Designing a minibinder against a Rhodanobacteraceae peptidyl-prolyl cis-trans isomerase

A glutamate on a surface loop stands out at this site, placing a negative charge beside a patch of aromatic and aliphatic side chains. It belongs to the target, a peptidyl-prolyl cis-trans isomerase from Rhodanobacteraceae.

Target sequence: MYRPLALFATALLALGAFGPRPVQADDVTKLTITDQKVGTGNTARDDATVTINYTGWLYDAKAPDHRGAKFDSSYESGRPLTFAIGAEEVISGMDSGVKGMRVGGKREIIIPSGMGYGHHGAGSKIPPDHALVFDIELVGVH

Starting minibinder, 63 residues: MSFIEKIRLLKIALIELYKKRPPELSEEEQKKQAKEVLYSILKVATQEFIEEIYKEVKKEVKK

The two are predicted to dock like this:
């Protein structure tokens, strides 16, 4: 009965000193596209097969340029990603975000969790309900 | 392989697996079943384990 501060501190920790972070990812509500460089080559038309390089981060409103923890990079794996636009091979935010790029272009996309990995997340790298940031370079259209 | 490419390949392989499973499912139900299994794997799998799972699913697709 002489330690109400210890019980109060325990209750604060139990109330989620870390719990709000998954909810903070909800600050991103729509796909946001920013061209960093407009390419001069072929256009990534609807239904095209494209080859991209990218780096992906967890969205973090408090981090520089909203780039939190990096979870993936085609540059680090040593080969670009090739996928068919509109075939649901990748998250819908990436499908939508690559459309209209031209080869040689670079684009930032900020993907709300609903166009990413949603309530499921992905392994230990992407928490549930977490927005994503990608830098994308369009390497080819086929 | 990058993390996203491993996920992409696993998703494609799971869809192919569900195309072969009786009873014959509609295309929409095949995709739904594959997506549910994909997300269950993604909840628990490390990046390296995803590639191993993809290889095993691919073997099952071949009969």
């Amino acid at each position: 009965m002489y330690r109400p501060l210890a019980l109060f501190a325990t209750a604060l920790l139990a109330l989620g000193a870390f719990g709000p972070r998954p909810v903070q990812a909800d600050d991103v509500t729509k796909l946001t596209i920013t061209d960093q460089k407009v390419g001069t080559g072929n256009t990534a038309r609807d239904d095209a097969t494209v080859t991209i390089n990218y780096t992906g981060w967890l969205y973090d409103a408090k981090a520089p340029d909203h780039r939190g923890a990096k979870f993936d990079s085609s540059y680090e794996s040593g080969r670009p990603l090739t996928f068919a636009i509109g075939a649901e091979e990748v998250i819908s935010g990436m499908d939508s975000g690559v459309k209209g790029m031209r080869v040689g272009g670079k684009r930032e996309i900020i993907i709300p969790s609903g166009m990413g990995y949603g309530h499921h997340g992905a392994g230990s790298k992407i928490p549930p309900d977490h927005a994503l940031v990608f830098d994308i370079e369009l390497v080819g259209v086929h | 392989m990058s993390f996203i490419e491993k996920i992409r390949l696993l998703k494609i392989a799971l869809i192919e697996l569900y195309k072969k499973r009786p009873p014959e499912l509609s295309e929409e139900e095949q995709k739904k079943q594959a997506k549910e299994v994909l997300y269950s794997i993604l909840k628990v799998a490390t990046q390296e384990f995803i590639e191993e799972i993809y290889k095993e699913v691919k073997k099952e697709v071949k009969k």

That glutamate is target E89, and it pairs with R8 on the binder's first helix. The same helix meets target Y54, D72 and F134, while the second lies against target Y117 and the loop that follows it. All structures and changes in binding described here come from computation, and none has been checked by measurement. Each variant is built on the running best and compared with it.

1. Q: Does M1L leave the binder binding the target better or worse than the running best? A: Neither; predicted binding looks about equal. Binder M1, in the opening loop, only grazes target S77 and R79. Leucine rests against R79, but this exchange of nonpolar side chains brings no evident benefit, and M1 stays.

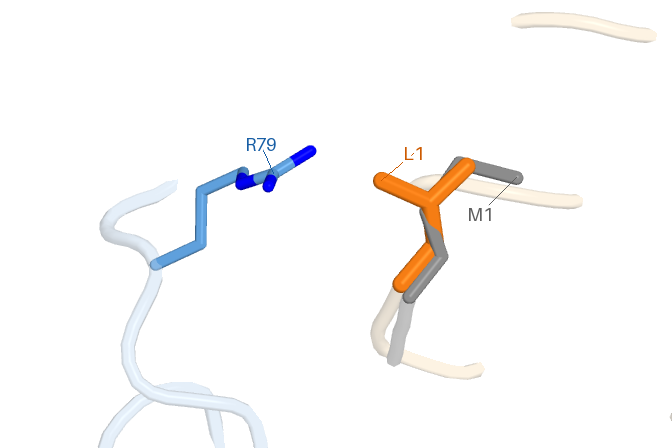
Binder edit M1L beside target R79, with the old side chain in gray, the new one in orange and the target in blue. In every panel, a dashed line is a polar contact in that particular model; the text follows the consensus of the predictions, so the two can differ.

2. Q: Does K43E reduce the binder's affinity for the target? A: Yes, computed affinity decreases. Binder K43, on helix 2, brushes target H120, and the glutamate variant cannot be placed reliably. Reversing the charge may be unfavorable here, though so faint a contact explains little. K43 is kept.

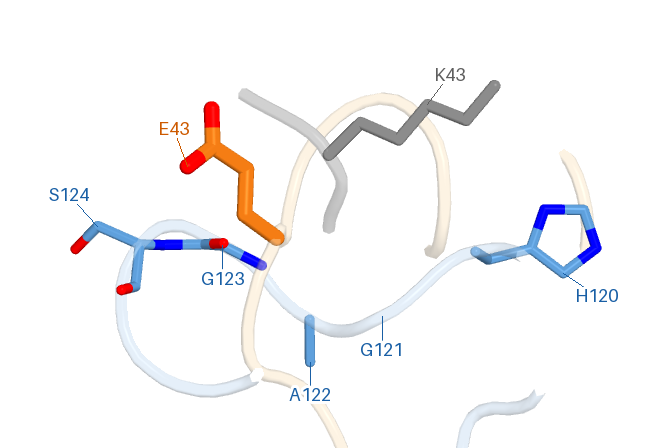
K43E, overlaid on the earlier pose, beside target H120 through S124.

3. Q: Does I15R weaken or strengthen binding to the target? A: It is predicted to strengthen it. Binder I15, on helix 1, has no lasting contact with the target, whereas arginine hydrogen-bonds to the backbone of target A87. Its length and polar tip probably let it engage a loop that isoleucine cannot. I15R joins the running best.

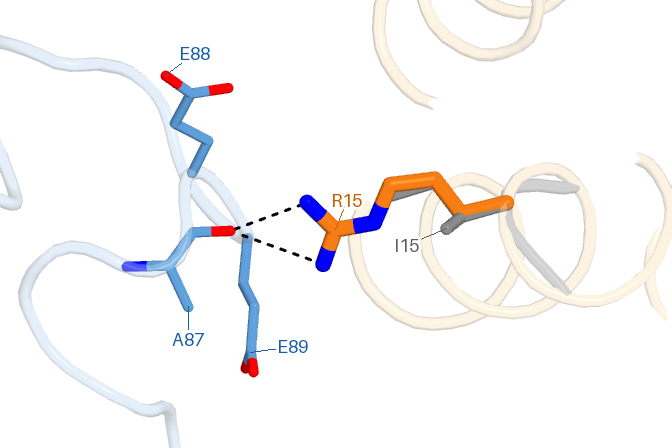
I15R with target A87, E88 and E89.

4. Q: Might the I12Y/F49M/V57M variant be expected to bind the target more poorly? A: Yes, far poorer binding is expected. Binder I12, on helix 1, leans on target E89, while F49 and V57, on helix 3, make no consistent contact. The variant has no trustworthy pose. Tyrosine might crowd the target loop, or the methionines might disturb the binder's fold, but the effects cannot be separated. None is kept.

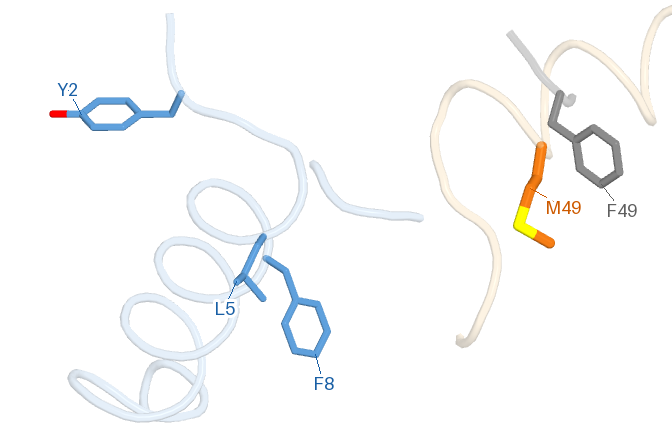
F49M with target Y2, L5 and F8.

5. Q: Does I41F make for better or worse binding than the running best? A: Far worse, by prediction. Binder I41, on helix 2, has no stable target contact in this design, and the variant's placement is uncertain, so contacts do not explain the loss. Perhaps the larger ring disrupts packing between the binder's helices. I41 stays.

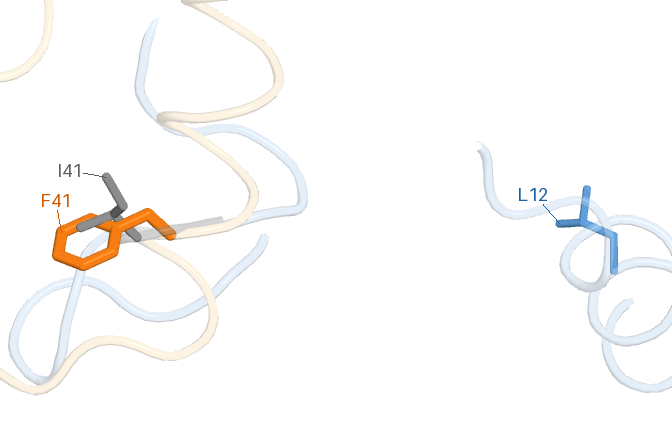
I41F with target L12.

6. Q: Does I4L/R8E reduce the binder's affinity for the target? A: Yes, modelled affinity falls sharply. Both positions lie on helix 1. Binder I4 nestles against target Y54 and F134, and its backbone hydrogen-bonds to D72. Binder R8 lies against target F83 and E89, hydrogen-bonds to the T82 backbone and forms a salt bridge with E89. No dependable pose emerges for the variant. Glutamate would probably repel E89, though leucine's different branching may also matter. Both edits are dropped.

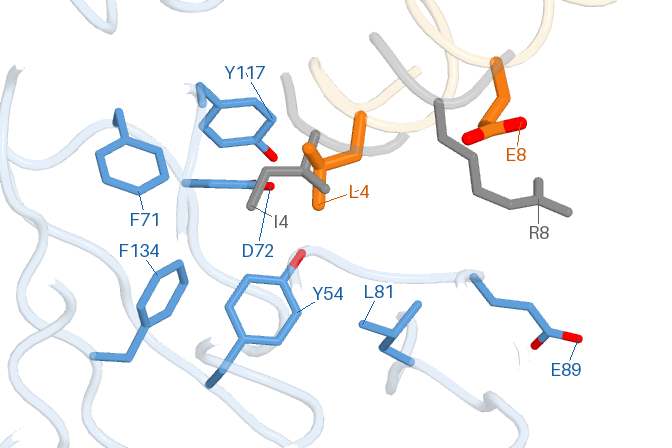
I4L/R8E among target Y54, D72, E89 and F134.

7. Q: Does R8D/Y39H/E56K weaken or strengthen binding to the target? A: It greatly weakens predicted binding. Aspartate puts an acid where binder R8 pairs with target E89. Binder Y39, on helix 2, rests on target Y117 and H120, and binder E56, on helix 3, skims target L5. The variant's contacts cannot be established. Charge repulsion is again plausible, but the other edits may contribute. The running best stands.

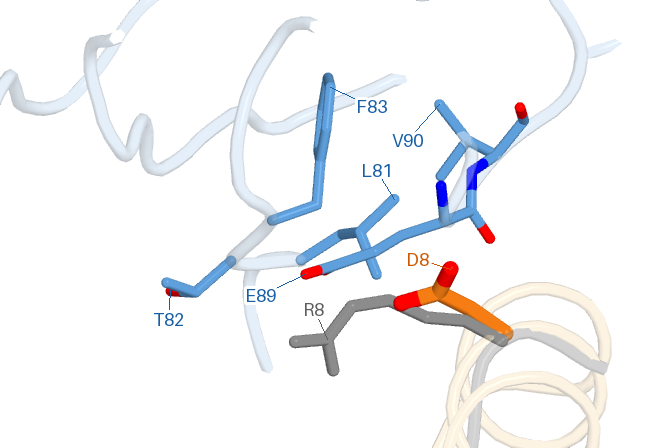
R8D, overlaid on the earlier pose, with target T82, F83 and E89.

8. Q: Might the F3L/P22Y variant be expected to bind the target more poorly? A: No; it is expected to bind far better. Binder F3, on helix 1, touches target D72, A122 and K125. Leucine retains only the packing and backbone hydrogen bond with D72. Binder position 22, in a loop, has no regular target contact as either residue. The contacts do not account for the gain, which could reflect an easier fit for leucine or a change in the binder's loop. Both edits are carried forward.

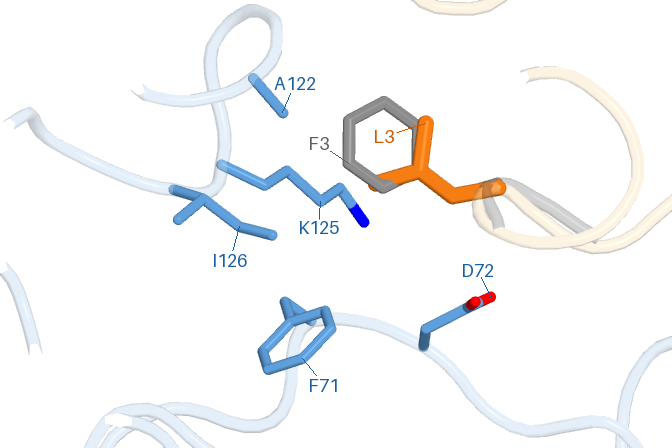
F3L with target D72, A122, K125 and I126.

9. Q: Does S2D/E5Y leave binding better or worse than in the running best? A: Far worse, as modelled. Binder S2, in the opening loop, hydrogen-bonds to target Y54. Aspartate instead touches target S77, forms a salt bridge with R79 and makes a backbone hydrogen bond to D72. On helix 1, binder E5 lies against target L81, whereas tyrosine lies against R79. The binder shifts, and its I41 loses a contact it has by now acquired with target L12. The new contacts apparently cannot replace the old arrangement, and neither edit is kept.

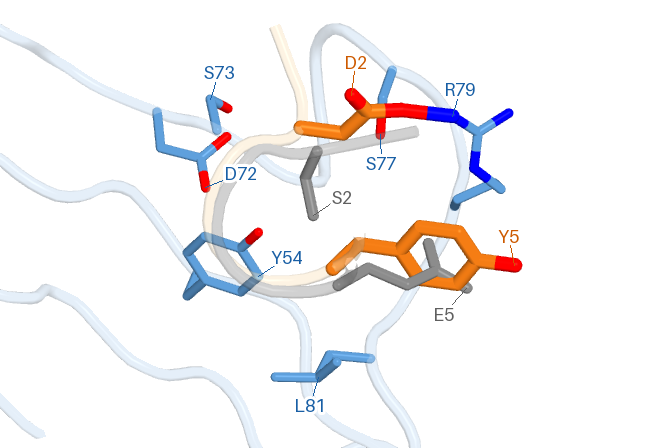
S2D/E5Y with target Y54, D72, S77, R79 and L81.

10. Q: Does I41V reduce the binder's affinity for the target? A: No, computed affinity seems steady. The shorter valine gives up helix 2's contact with target L12, and binder K11 stops pressing on target E88. Those contacts seem dispensable. Taken with I41F, this suggests that the position tolerates trimming better than added bulk. I41 is retained.

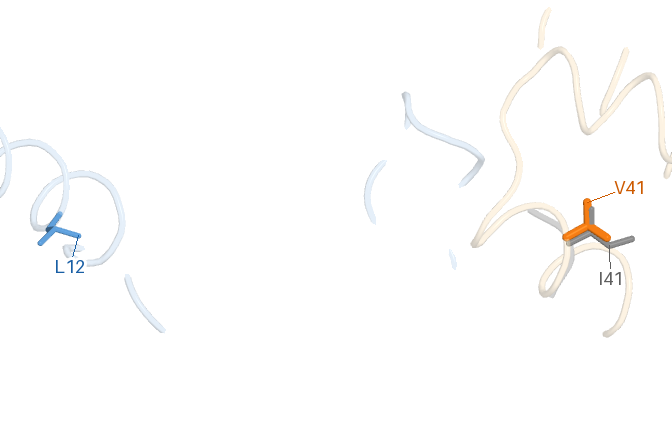
I41V with target L12.

11. Q: Does L42S weaken or strengthen binding to the target? A: It is predicted to weaken it. Binder L42, on helix 2, sits against target Y117 and A122. Serine keeps the backbone-to-backbone hydrogen bond with target G123 but loses that packing, probably because it is small and polar. Elsewhere, binder K31 gains a salt bridge with target E88, and binder I41 leaves target L12. L42 stays.

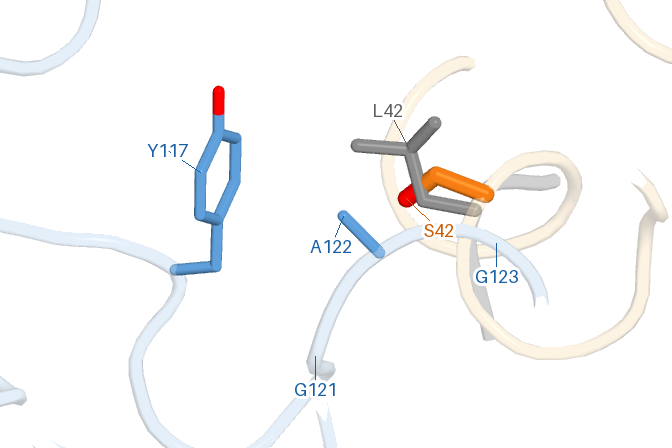
L42S with target Y117, A122 and G123.

12. Q: Might the I7E/E52L variant be expected to bind the target more poorly? A: Yes, poorer binding is expected. Binder I7, on helix 1, rests on target Y117, and glutamate keeps that contact while adding a hydrogen bond. Position 52, on helix 3, has no settled target contact either way. Binder I4 also gains target M94, and the K31 and I41 changes recur. Partly burying a charge may cost more than the hydrogen bond repays, although E52L could share the blame. Neither is adopted.

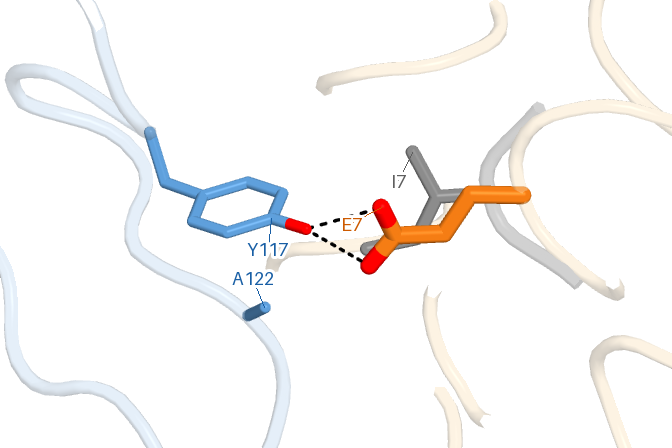
I7E with target Y117 and A122.

13. Q: Does R8E/Y39H make for better or worse binding than the running best? A: Far worse, according to the prediction. The edits replace the binder arginine that engages target T82, F83 and E89 and the tyrosine that meets target H120, leaving no reliable pose. Every variant with an acid at position 8 fares badly, which points to repulsion from E89, though none tests that edit alone. Both edits are discarded.

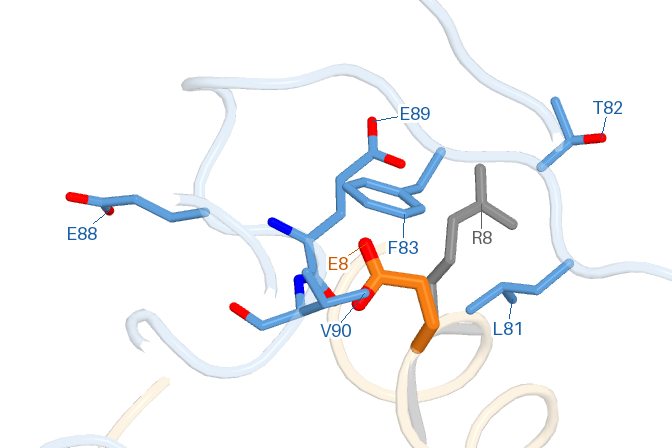
R8E, overlaid on the earlier pose, with target T82, F83, E88 and E89.

14. Q: Does S2K reduce the binder's affinity for the target? A: Yes, modelled affinity decreases. Lysine trades the opening loop's hydrogen bond to target Y54 for a salt bridge with E76 and contact with S77. Binder I4 loses target F134 and settles against D72 and Y117. Both replacements of S2 lose the Y54 bond, suggesting that a small hydroxyl suits this spot better than a charge. S2 stays.

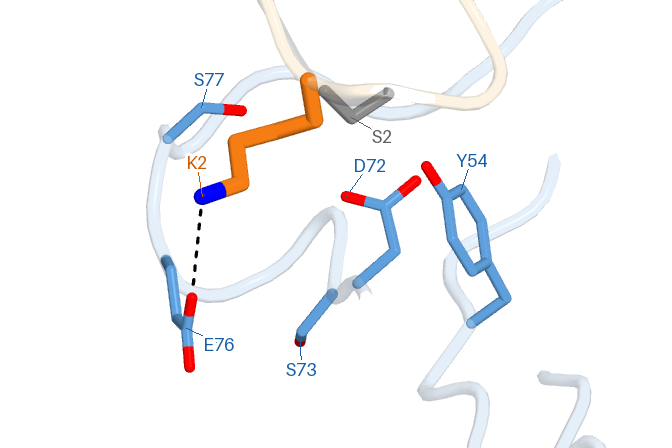
S2K with target Y54, D72, E76 and S77.

15. Q: Does S40N weaken or strengthen binding to the target? A: Neither; predicted binding is steady. At this helix 2 position, neither polar side chain holds a contact with the target. Binder K31 again pairs with target E88 and binder I41 parts from target L12, with no apparent net effect. S40 is kept.

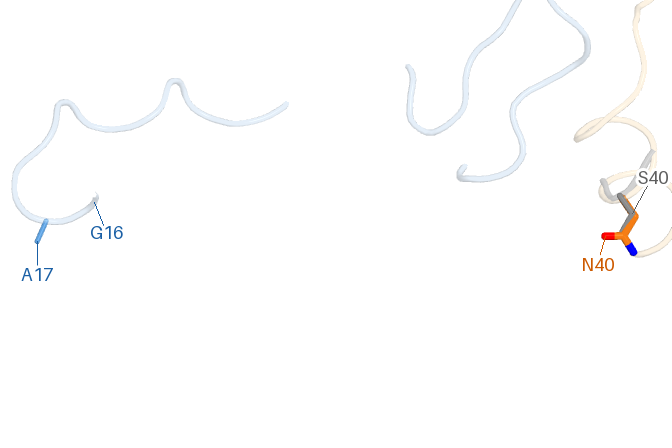
S40N with target G16 and A17.

16. Q: Might the K11R/R21Y/F49Q variant be expected to bind the target more poorly? A: No; it is expected to bind better. Binder K11, on helix 1, touches target E88 and hydrogen-bonds to its backbone, and arginine transfers these interactions to E89. Position 21, on the same helix, has no persistent target contact before or after, while F49Q removes helix 3's glancing contact with target F8. Binder K31, Y39 and K43 gain contacts with target E88, Y117 and H120, respectively, and binder I41 loses target L12. Arginine may fit the acidic loop better, but the credit belongs to the edits together, and all are carried forward.

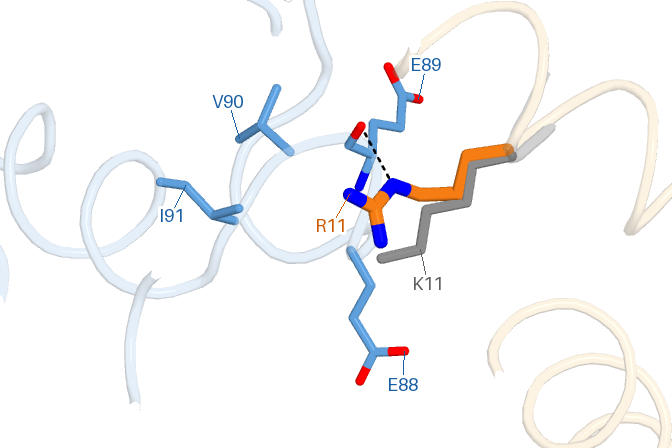
K11R with target E88, E89, V90 and I91.

The overall best design carries F3L/K11R/I15R/R21Y/P22Y/F49Q. It is predicted to bind far better than the starting design, and its interface is modelled with confidence.

Final sequence: MSLIEKIRLLRIALRELYKKYYPELSEEEQKKQAKEVLYSILKVATQEQIEEIYKEVKKEVKK

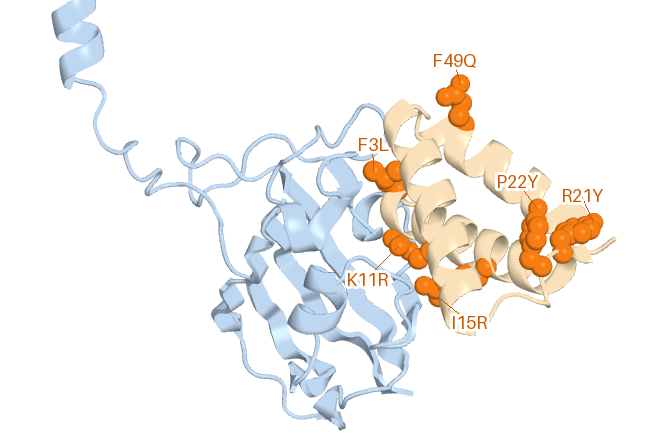
The whole final complex, with the target in pale blue, the binder in pale orange and the side chains that differ from the start as orange spheres.

For this target, the predictions favor a first helix that offers long, positively charged side chains to the acidic loop. Binder R8 pairs with target E89, R11 bonds to the E89 backbone, and R15 bonds to the backbone of A87 and E88 while joining binder K31 in pairing with E88. Near the binder's start, they favor a small hydroxyl at position 2 for target Y54 and aliphatic side chains at 3, 4 and 7 against target D72, Y54, F134 and Y117, though L3 is tested only alongside Y22. On helix 2, they favor a nonpolar L42 against target Y117 and A122, with an aromatic Y39 and a basic K43 beside target H120.

Single edits argue against lysine at binder position 2, a bulky ring at 41, serine at 42 and glutamate at 43. Combined edits repeatedly warn against an acid at 8 and, less surely, against an acid at 2 or 7 or a large aromatic at 12. An added salt bridge or hydrogen bond does not by itself improve predicted binding, so judge each by what it displaces.